Side-chain substitutions in an antibody Fv modelled against a GIY-YIG domain-containing protein

The antibody covers a surface of its target, a GIY-YIG domain-containing protein, where helices lie beside a short stretch of strand. This surface mixes acidic and basic side chains with exposed tryptophans. All structures and outcomes described here are computed predictions, and none has been measured.

Target sequence: MGGWVYIMTNKRDGVLYVGVTADIAARVTQHRSGEGAAFCRRYGLKRLVYAEPHDDIRDAIAREKAMKAWKREWKVELIEKANAEWSDLYGTLV

Starting Fv: VH: QVQLQESGPGLVKPSETLSLTCTVSGFSISSGYWHWVRQAPGKGLEWLGVILRKGATRYNTPFTSRLTISVDTSKNQFSLKLSSVTAADTAVYYCARGSPSALLHWGQGTLVTVSS VL: EIVLTQSPDFQSVTPKEKVTITCRASQSVSSLVHWYQQKPDQSPKLLIKHASTLLSGIPSRFSGSGSGTDFTLTINSLEAEDAATYYCQQNFGIDITFGQGTKLEIK

Predicted structure:
């Protein structure tokens, strides 16, 4: 069973939300519609800026836990290494 | 059974580009996570980077400006290019397969010497 | 950067002894430490994931423990074939880093 660790935001260098899911397209759709996490709804986090696949969801959960403990500067560095323009990756999922 | 084999020139001149290829058998390269690690003679392991599905890469910070990892799915291969090499880049280079964060299957390694 | 410092750098050991190798992280890495064995002239081999999970096919004399900053690899009854260099690795941070290695030699 695979899984994904991902980061949502509202804009370049905006508010960041780290999540984990078995179905990234479905979960990000929920966040974008306001039906996902309350934090994403509260801050309007509709842009997917980082996605990291794992073959085993347990590894994705462990990675998500680590990333939630990171200081903001590390989350920003990760996004910019993989997605320098902070482009919305949602279109690559659907 | 998954097997990885590094190939490329064993000698590279300073300031040139080090180029290696890892040939993968027993597993589709489009389904895995592919790492490069190196080990200078008598020294420890140093992670260089990983290429993930759909070509996303993570490079170890000191190598961000010099390192390129890429995949050729038609040949079931992935490659390493390290530009502007010096003697400090002399090492055994390993390719490896695993998760984005752990390295399960390793190639046998290939020594690359940087010398004029 | 997360630095992993292993102890000792080198240890001469007798078969059947219990051997302990430590790995200290420069900051908390939760339980996200892996252990590798590298025998002379061979590639590294993954032994333990996430501090304590022994990989299939690895002898039960190997065990790992720890969380936070302090981690231990234990070989409960050393065998001659265990002569190797052992590396810890963290995957908590952005970059994967390894410890400097611990070399075990027989006698």
């Amino acid at each position: 069973m695979g899984g994904w660790v991902y980061i949502m935001t509202n804009k370049r260098d905006g508010v960041l939300y780290v999540g984990v899911t078995a179905d990234i397209a479905a979960r990000v759709t929920q966040h974008r519609s306001g039906e996902g996490a309350a934090f994403c709804r509260r801050y309007g986090l509709k842009r997917l800026v980082y996605a990291e696949p794992h073959d085993d969801i347990r590894d994705a959960i462990a990675r998500e836990k680590a990333m939630k403990a990171w200081k903001r500067e590390w989350k920003v560095e990760l996004i910019e290494k993989a997605n320098a323009e902070w482009s919305d990756l949602y279109g690559t999922l659907v | 059974q998954v097997q990885l084999q590094e190939s490329g020139p064993g000698l590279v001149k300073p300031s040139e580009t080090l180029s290696l290829t890892c040939t993968v058998s027993g597993f589709s390269i489009s389904s895995g996570y592919w790492h490069w690690v190196r080990q200078a003679p008598g020294k420890g392991l140093e992670w260089l980077g990983v290429i993930l599905r759909k070509g996303a890469t993570r490079y170890n910070t000191p190598f961000t400006s010099r390192l390129t990892i890429s995949v050729d799915t038609s040949k079931n291969q992935f490659s390493l290019k390290l530009s502007s090499v010096t003697a400090a880049d002399t090492a055994v280079y390993y390719c490896a397969r695993g998760s984005p964060s752990a390295l399960l299957h390793w190639g046998q390694g290939t020594l690359v010497t940087v010398s004029s | 950067e997360i630095v992993l410092t292993q102890s000792p750098d080198f240890q001469s050991v007798t078969p059947k002894e219990k051997v302990t190798i430590t790995c200290r992280a420069s900051q908390s890495v939760s339980s996200l430490v892996h252990w590798y064995q590298q025998k002379p002239d061979q590639s590294p081999k993954l032994l333990i994931k996430h501090a304590s999970t022994l990989l299939s096919g690895i002898p039960s004399r190997f065990s790992g423990s720890g969380s936070g900053t302090d981690f231990t690899l234990t070989i409960n009854s050393l065998e001659a074939e265990d002569a190797a260099t052992y590396y810890c690795q963290q995957n908590f941070g952005i970059d994967i880093t390894f410890g400097q290695g611990t070399k075990l030699e027989i006698k």

Numbering is sequential along each chain and follows no antibody scheme. Antibody residues are marked heavy or light, and unmarked residues belong to the target. Each mutant is built from and compared with the incumbent, the best design up to that point.

In the starting model, light F92 of CDR-L3 lies against A66, W70 and W74, and light I94 against W70, W74 and E77. The backbone of this loop hydrogen-bonds to R63 and W70. Salt bridges join light D95 to K81 and light K49 to D59. Heavy Y33 and heavy R53 meet P53, heavy P100 rests on H54, and heavy R58 sits near the like charge of R63.

Incorporating light K49→L/F92→I, in the framework and CDR-L3, is predicted to reduce affinity sharply. The mutant cannot be placed reliably on the target, so its contacts are unknown. Leucine cannot form the salt bridge to D59, and isoleucine lacks the ring that lay against W70 and W74. Either loss could be responsible, and the starting design remains the incumbent.

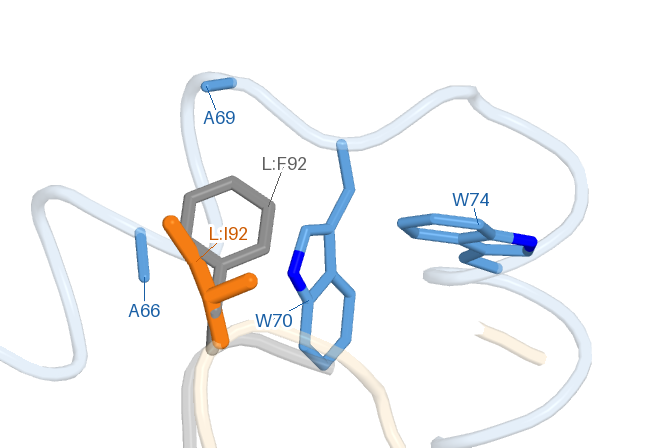
Light F92→I is shown near A66, A69, W70 and W74, with the old side chain gray, the new one orange and target residues blue. In every panel, a dashed line is a polar contact in that particular model; the description keeps to bonds found in a majority of the models.

The light N91→G/F92→Y mutant, altered in CDR-L3, is predicted to be the stronger binder and becomes the incumbent. Light G91 keeps the backbone hydrogen bond to R63, which needs no side chain. Light Y92 preserves the contacts with A66, W70 and W74 and adds a backbone bond to R63, while light G93 loses its own. Heavy L52 also meets P53. The loop may settle more favorably around R63, although neither substitution can be credited alone.

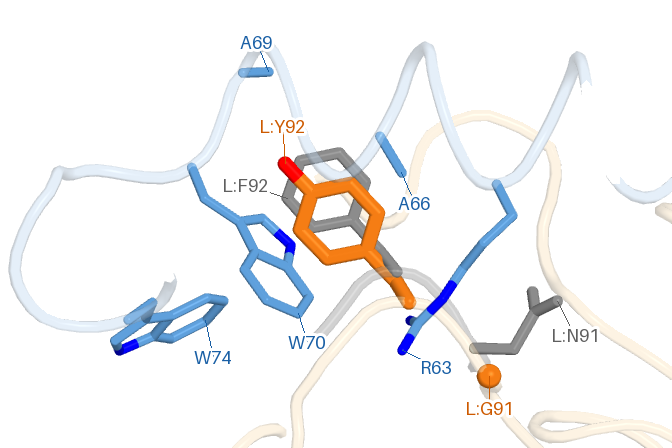
Light N91→G/F92→Y is shown with target R63, A66, W70 and W74.

In the presence of heavy R53→F/light D95→E, modelled binding appears enhanced, and both substitutions are carried forward. In CDR-H2, heavy R53 only grazes L89 in the preceding model, and the phenylalanine finds no stable partner. In CDR-L3, the salt bridge to K81 fades to a marginal contact. Heavy A56 now rests against A82, but the contacts otherwise do little to explain the gain.

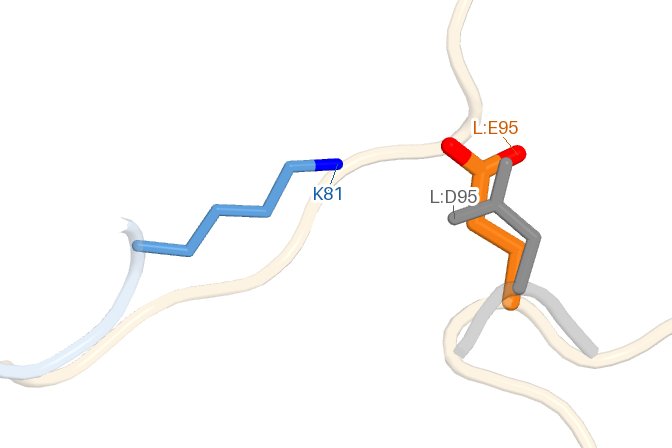
Light D95→E is shown beside target K81.

Introducing light K49→P/I94→K is expected to lower affinity greatly, and the incumbent stands. No dependable binding geometry emerges. Proline removes the framework lysine that pairs with D56 and D59 and may distort the backbone. The new lysine puts a charge where light I94 fits against W70, W74 and E77. Both are plausible causes.

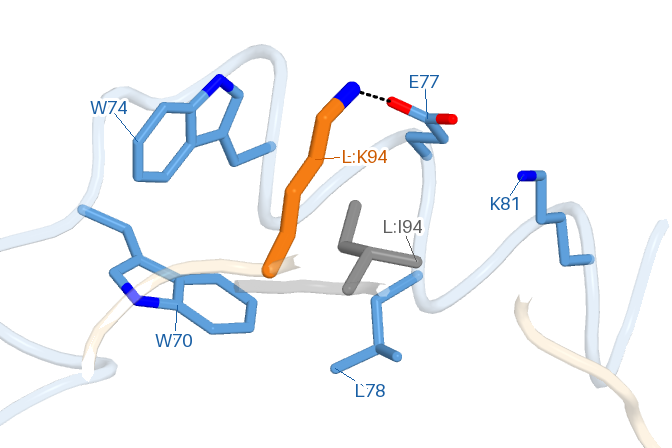
Light I94→K is shown among target W70, W74, E77, L78 and K81.

The heavy R97→Y/P100→E mutant, altered in CDR-H3, is by far the weaker binder in prediction and is set aside. The salt bridge from heavy R97 to D55 gives way to a hydrogen bond. Where proline lay against E52 and H54, heavy E100 pairs with R63 but also approaches the negative charge of E52. The bridge from light K49 to D56 disappears too. Together, the substitutions probably make the loop too negative for this acidic patch.

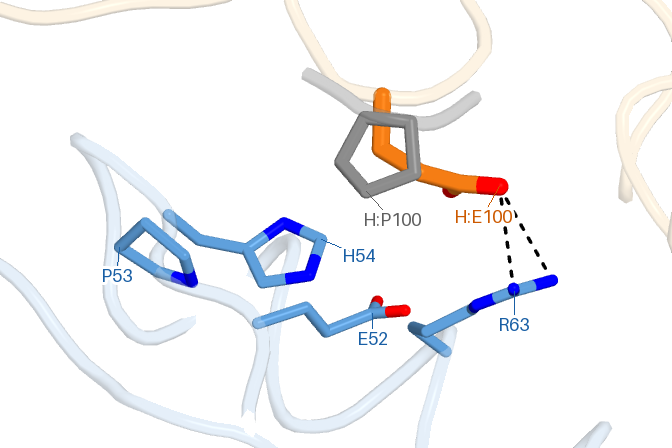
Heavy P100→E is shown with target E52, P53, H54 and R63.

With heavy A56→M in CDR-H2, predicted binding appears diminished, so alanine is retained. Methionine keeps the contact with A82 and extends to L89, while light E95 comes near the like charge of E77. That repulsion may contribute, and the added nonpolar contact brings no net benefit.

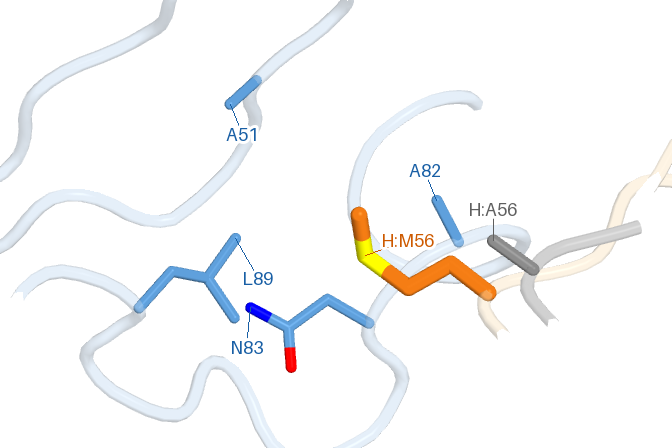
Heavy A56→M is shown with target A51, A82, N83 and L89.

Incorporating heavy Y33→E/light L32→V, in CDR-H1 and CDR-L1, is predicted to reduce affinity, and neither is kept. Heavy Y33 covers E52 and P53, whereas glutamate holds only P53. Light V32 gives up the leucine's contact with A62 and merely brushes A66. CDR-H2 gains contacts with W4, A51 and T92 but loses P53. An acid near E52, the shorter light-chain side chain, or both may account for the decline.

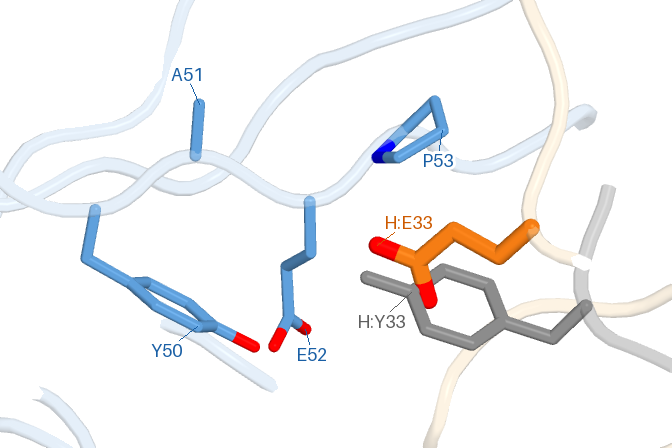
Heavy Y33→E is shown beside target Y50, A51, E52 and P53.

The heavy S31→L mutant is computed to bind more weakly than the incumbent and is dropped. This CDR-H1 serine just reaches D55, while leucine makes no lasting contact. Elsewhere, light K49 loses its bridge to D56 and light E95 nears E77. A nonpolar group may be poorly suited to this polar edge.

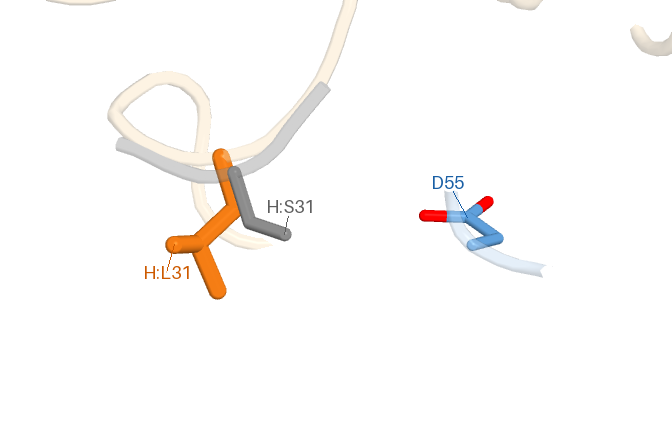
Heavy S31→L is shown near target D55.

In the presence of heavy P100→Y, modelled binding appears reduced, and proline stays. Tyrosine keeps H54 but exchanges E52 for R63. Heavy Y33 gains a hydrogen bond to the P53 backbone, yet heavy L52 leaves P53, light K49 loses D56, and light H50 loses its hydrogen bond to D59. These scattered changes suggest that the large ring disturbs the fit of both chains.

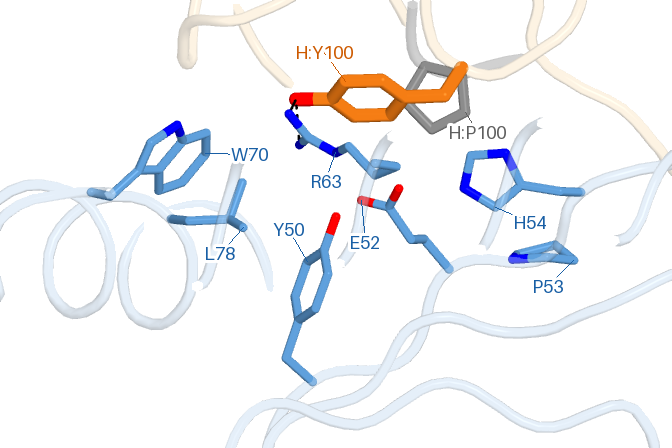
Heavy P100→Y is shown with nearby target residues, including E52, P53, H54 and R63.

Adding heavy A102→F is predicted to boost affinity, and this mutant becomes the incumbent. The CDR-H3 alanine has no consistent partner, whereas phenylalanine reaches D59 and lies against it. The gain comes despite loss of the bridge from light K49 to D56 and the hydrogen bond from light H50 to D59. As the only substitution, the ring can take the credit, probably because it fills unused space.

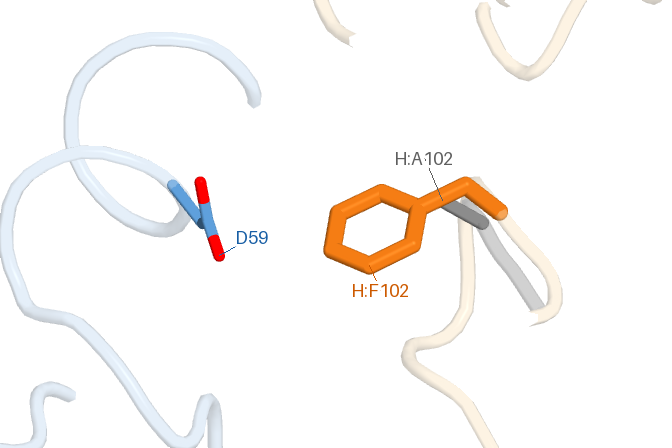
Heavy A102→F is shown beside target D59.

The heavy Y33→V/R58→V mutant is expected to be the stronger binder and replaces the incumbent. Heavy V33 keeps P53 but releases E52, and heavy L52 shifts from P53 to E52. In CDR-H2, heavy V58 only skims L78 and K81, but the arginine's positive charge near R63 is gone. Heavy F53 now lies against W4 and A51. Relief of repulsion and closer nonpolar contact are likely contributors, though their shares cannot be separated.

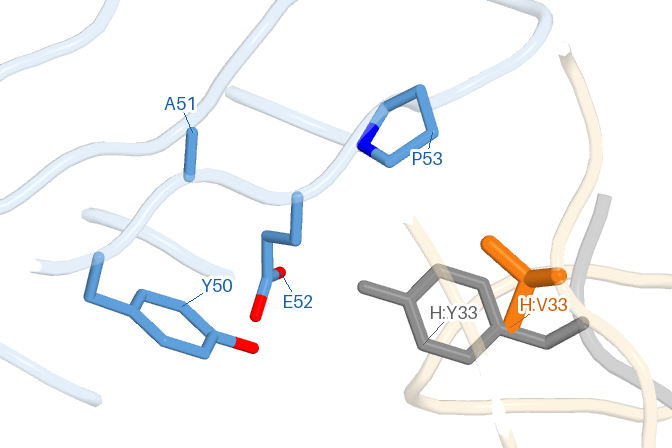
Heavy Y33→V is shown beside target Y50, A51, E52 and P53.

With light L32→Y, predicted binding appears essentially unaffected, and leucine is kept. Tyrosine retains contact with A62, hydrogen-bonds to its backbone and reaches A66. However, light G91, light Y92 and light G93, all bonded to R63 through their backbones in the incumbent, lose those bonds. The gain in CDR-L1 seems to be offset in CDR-L3.

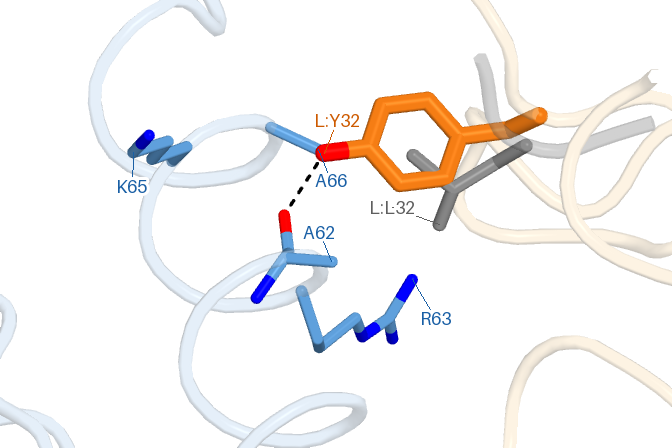
Light L32→Y is shown with target A62, R63, K65 and A66.

Incorporating heavy F53→L/P100→M is not expected to alter affinity appreciably, so the incumbent stands. Heavy L53 keeps W4 but loses A51 and L93, and heavy M100 keeps E52 but loses H54. Heavy V58 settles against K81. The lost contacts may be dispensable, or the changes may compensate for one another.

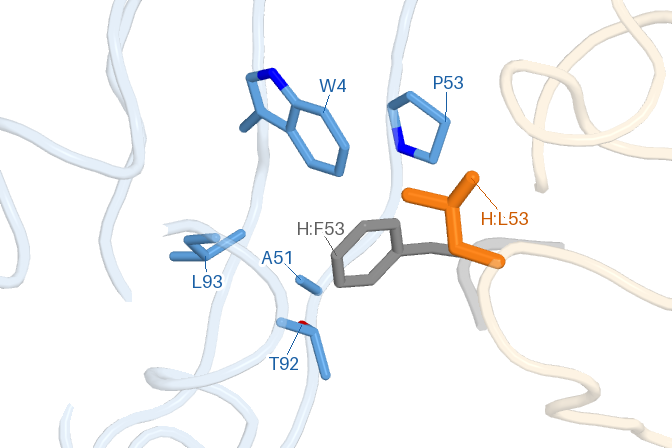
Heavy F53→L is shown among target W4, A51, P53, T92 and L93.

The light K49→E/I94→W mutant is predicted to be the weaker binder and is not retained. Glutamate turns the salt bridge with D59 into a meeting of like charges. Tryptophan keeps the isoleucine's contacts with W70, W74, E77 and L78 and adds K81. Light E95, paired with K81 in the incumbent, loses that bridge along with its proximity to E77. Charge reversal is a likely cause, but the bulkier ring may share responsibility.

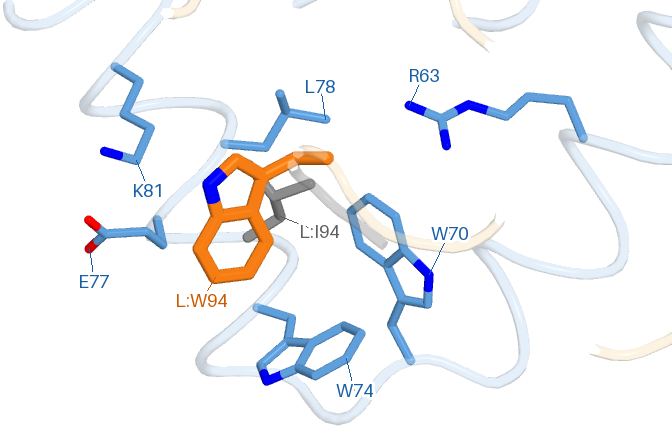
Light I94→W is shown with target R63, W70, W74, E77, L78 and K81.

In the presence of heavy A56→M/light Q27→K, computed binding appears about the same, and neither is carried forward. Methionine extends from A82 to Y50, A51 and L89, and heavy F53 also reaches L89. In CDR-L1, lysine lies against W74 as glutamine does. Broader contact from heavy M56 again fails to yield an improvement.

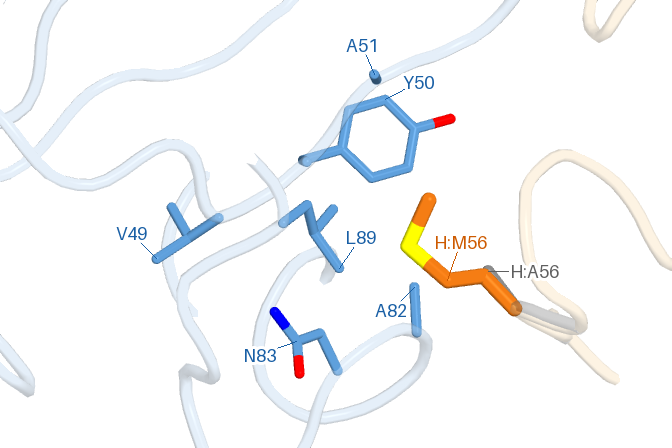
Heavy A56→M is shown with target V49, Y50, A51, A82, N83 and L89.

Introducing light H50→G/G93→A is predicted to leave affinity largely unchanged, and the incumbent remains. Glycine removes the CDR-L2 contact with D59, against which light K49 now packs. Light A93 touches W74 but lacks the glycine's backbone bond to R63. These exchanges plausibly balance.

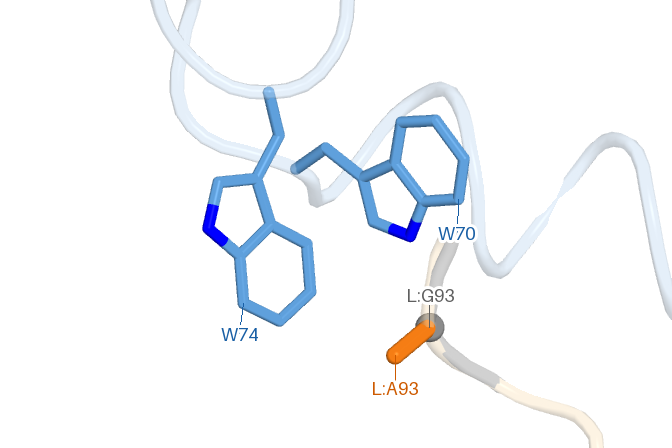
Light G93→A is shown near target W70 and W74.

The heavy K54→Q mutant is modelled as neither clearly stronger nor weaker, so lysine stays. Both side chains rest against T92 from CDR-H2, which suggests that this contact does not depend on a positive charge.

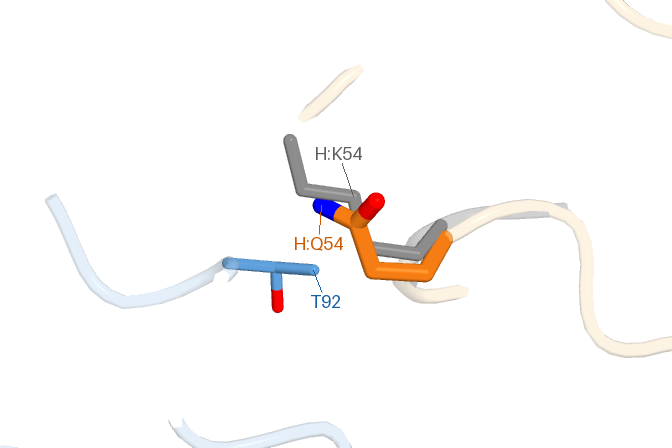
Heavy K54→Q is shown beside target T92.

The best design overall carries heavy Y33→V/R53→F/R58→V/A102→F and light N91→G/F92→Y/D95→E. It is predicted to bind far better than the starting Fv, and its interface is modelled with confidence.

Final Fv: VH: QVQLQESGPGLVKPSETLSLTCTVSGFSISSGVWHWVRQAPGKGLEWLGVILFKGATVYNTPFTSRLTISVDTSKNQFSLKLSSVTAADTAVYYCARGSPSFLLHWGQGTLVTVSS VL: EIVLTQSPDFQSVTPKEKVTITCRASQSVSSLVHWYQQKPDQSPKLLIKHASTLLSGIPSRFSGSGSGTDFTLTINSLEAEDAATYYCQQGYGIEITFGQGTKLEIK

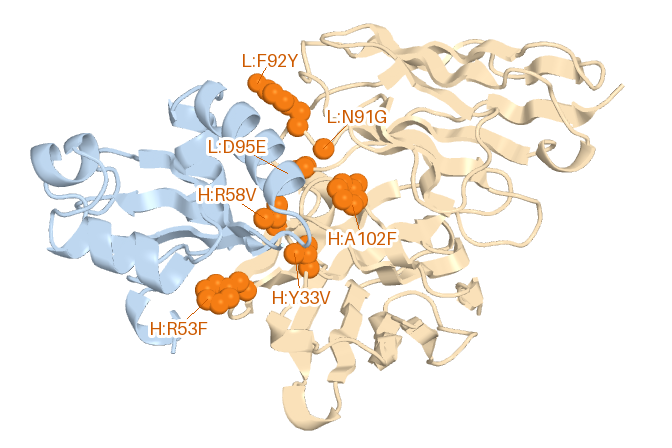
The final complex is shown with the target pale blue, the antibody pale orange and side chains that differ from the start as orange spheres.

On the target's helices, the predictions favor an aromatic residue at light 92 and a nonpolar one at light 94 against W70 and W74, with a CDR-L3 backbone able to hydrogen-bond to R63. They also favor complementary charges: lysine at light 49 for D59, arginine at heavy 97 for D55, and an acid at light 95 for K81. Every mutant lacking light K49 fares worse, although each carries a second substitution, and most of these preferences likewise rest on paired changes.

In the heavy chain, the clearest predicted benefit is phenylalanine at heavy 102 against D59. The favored design also has valine at heavy 33 on P53, a hydrophobic residue at heavy 53 near W4, a small neutral residue at heavy 58, and proline at heavy 100, where methionine appears tolerable. The models discourage acids facing E52 or D59, a positive charge beside R63, tyrosine at heavy 100 and leucine at heavy 31. Larger side chains at heavy 56 and light 32 touch more of the target without improving predicted binding.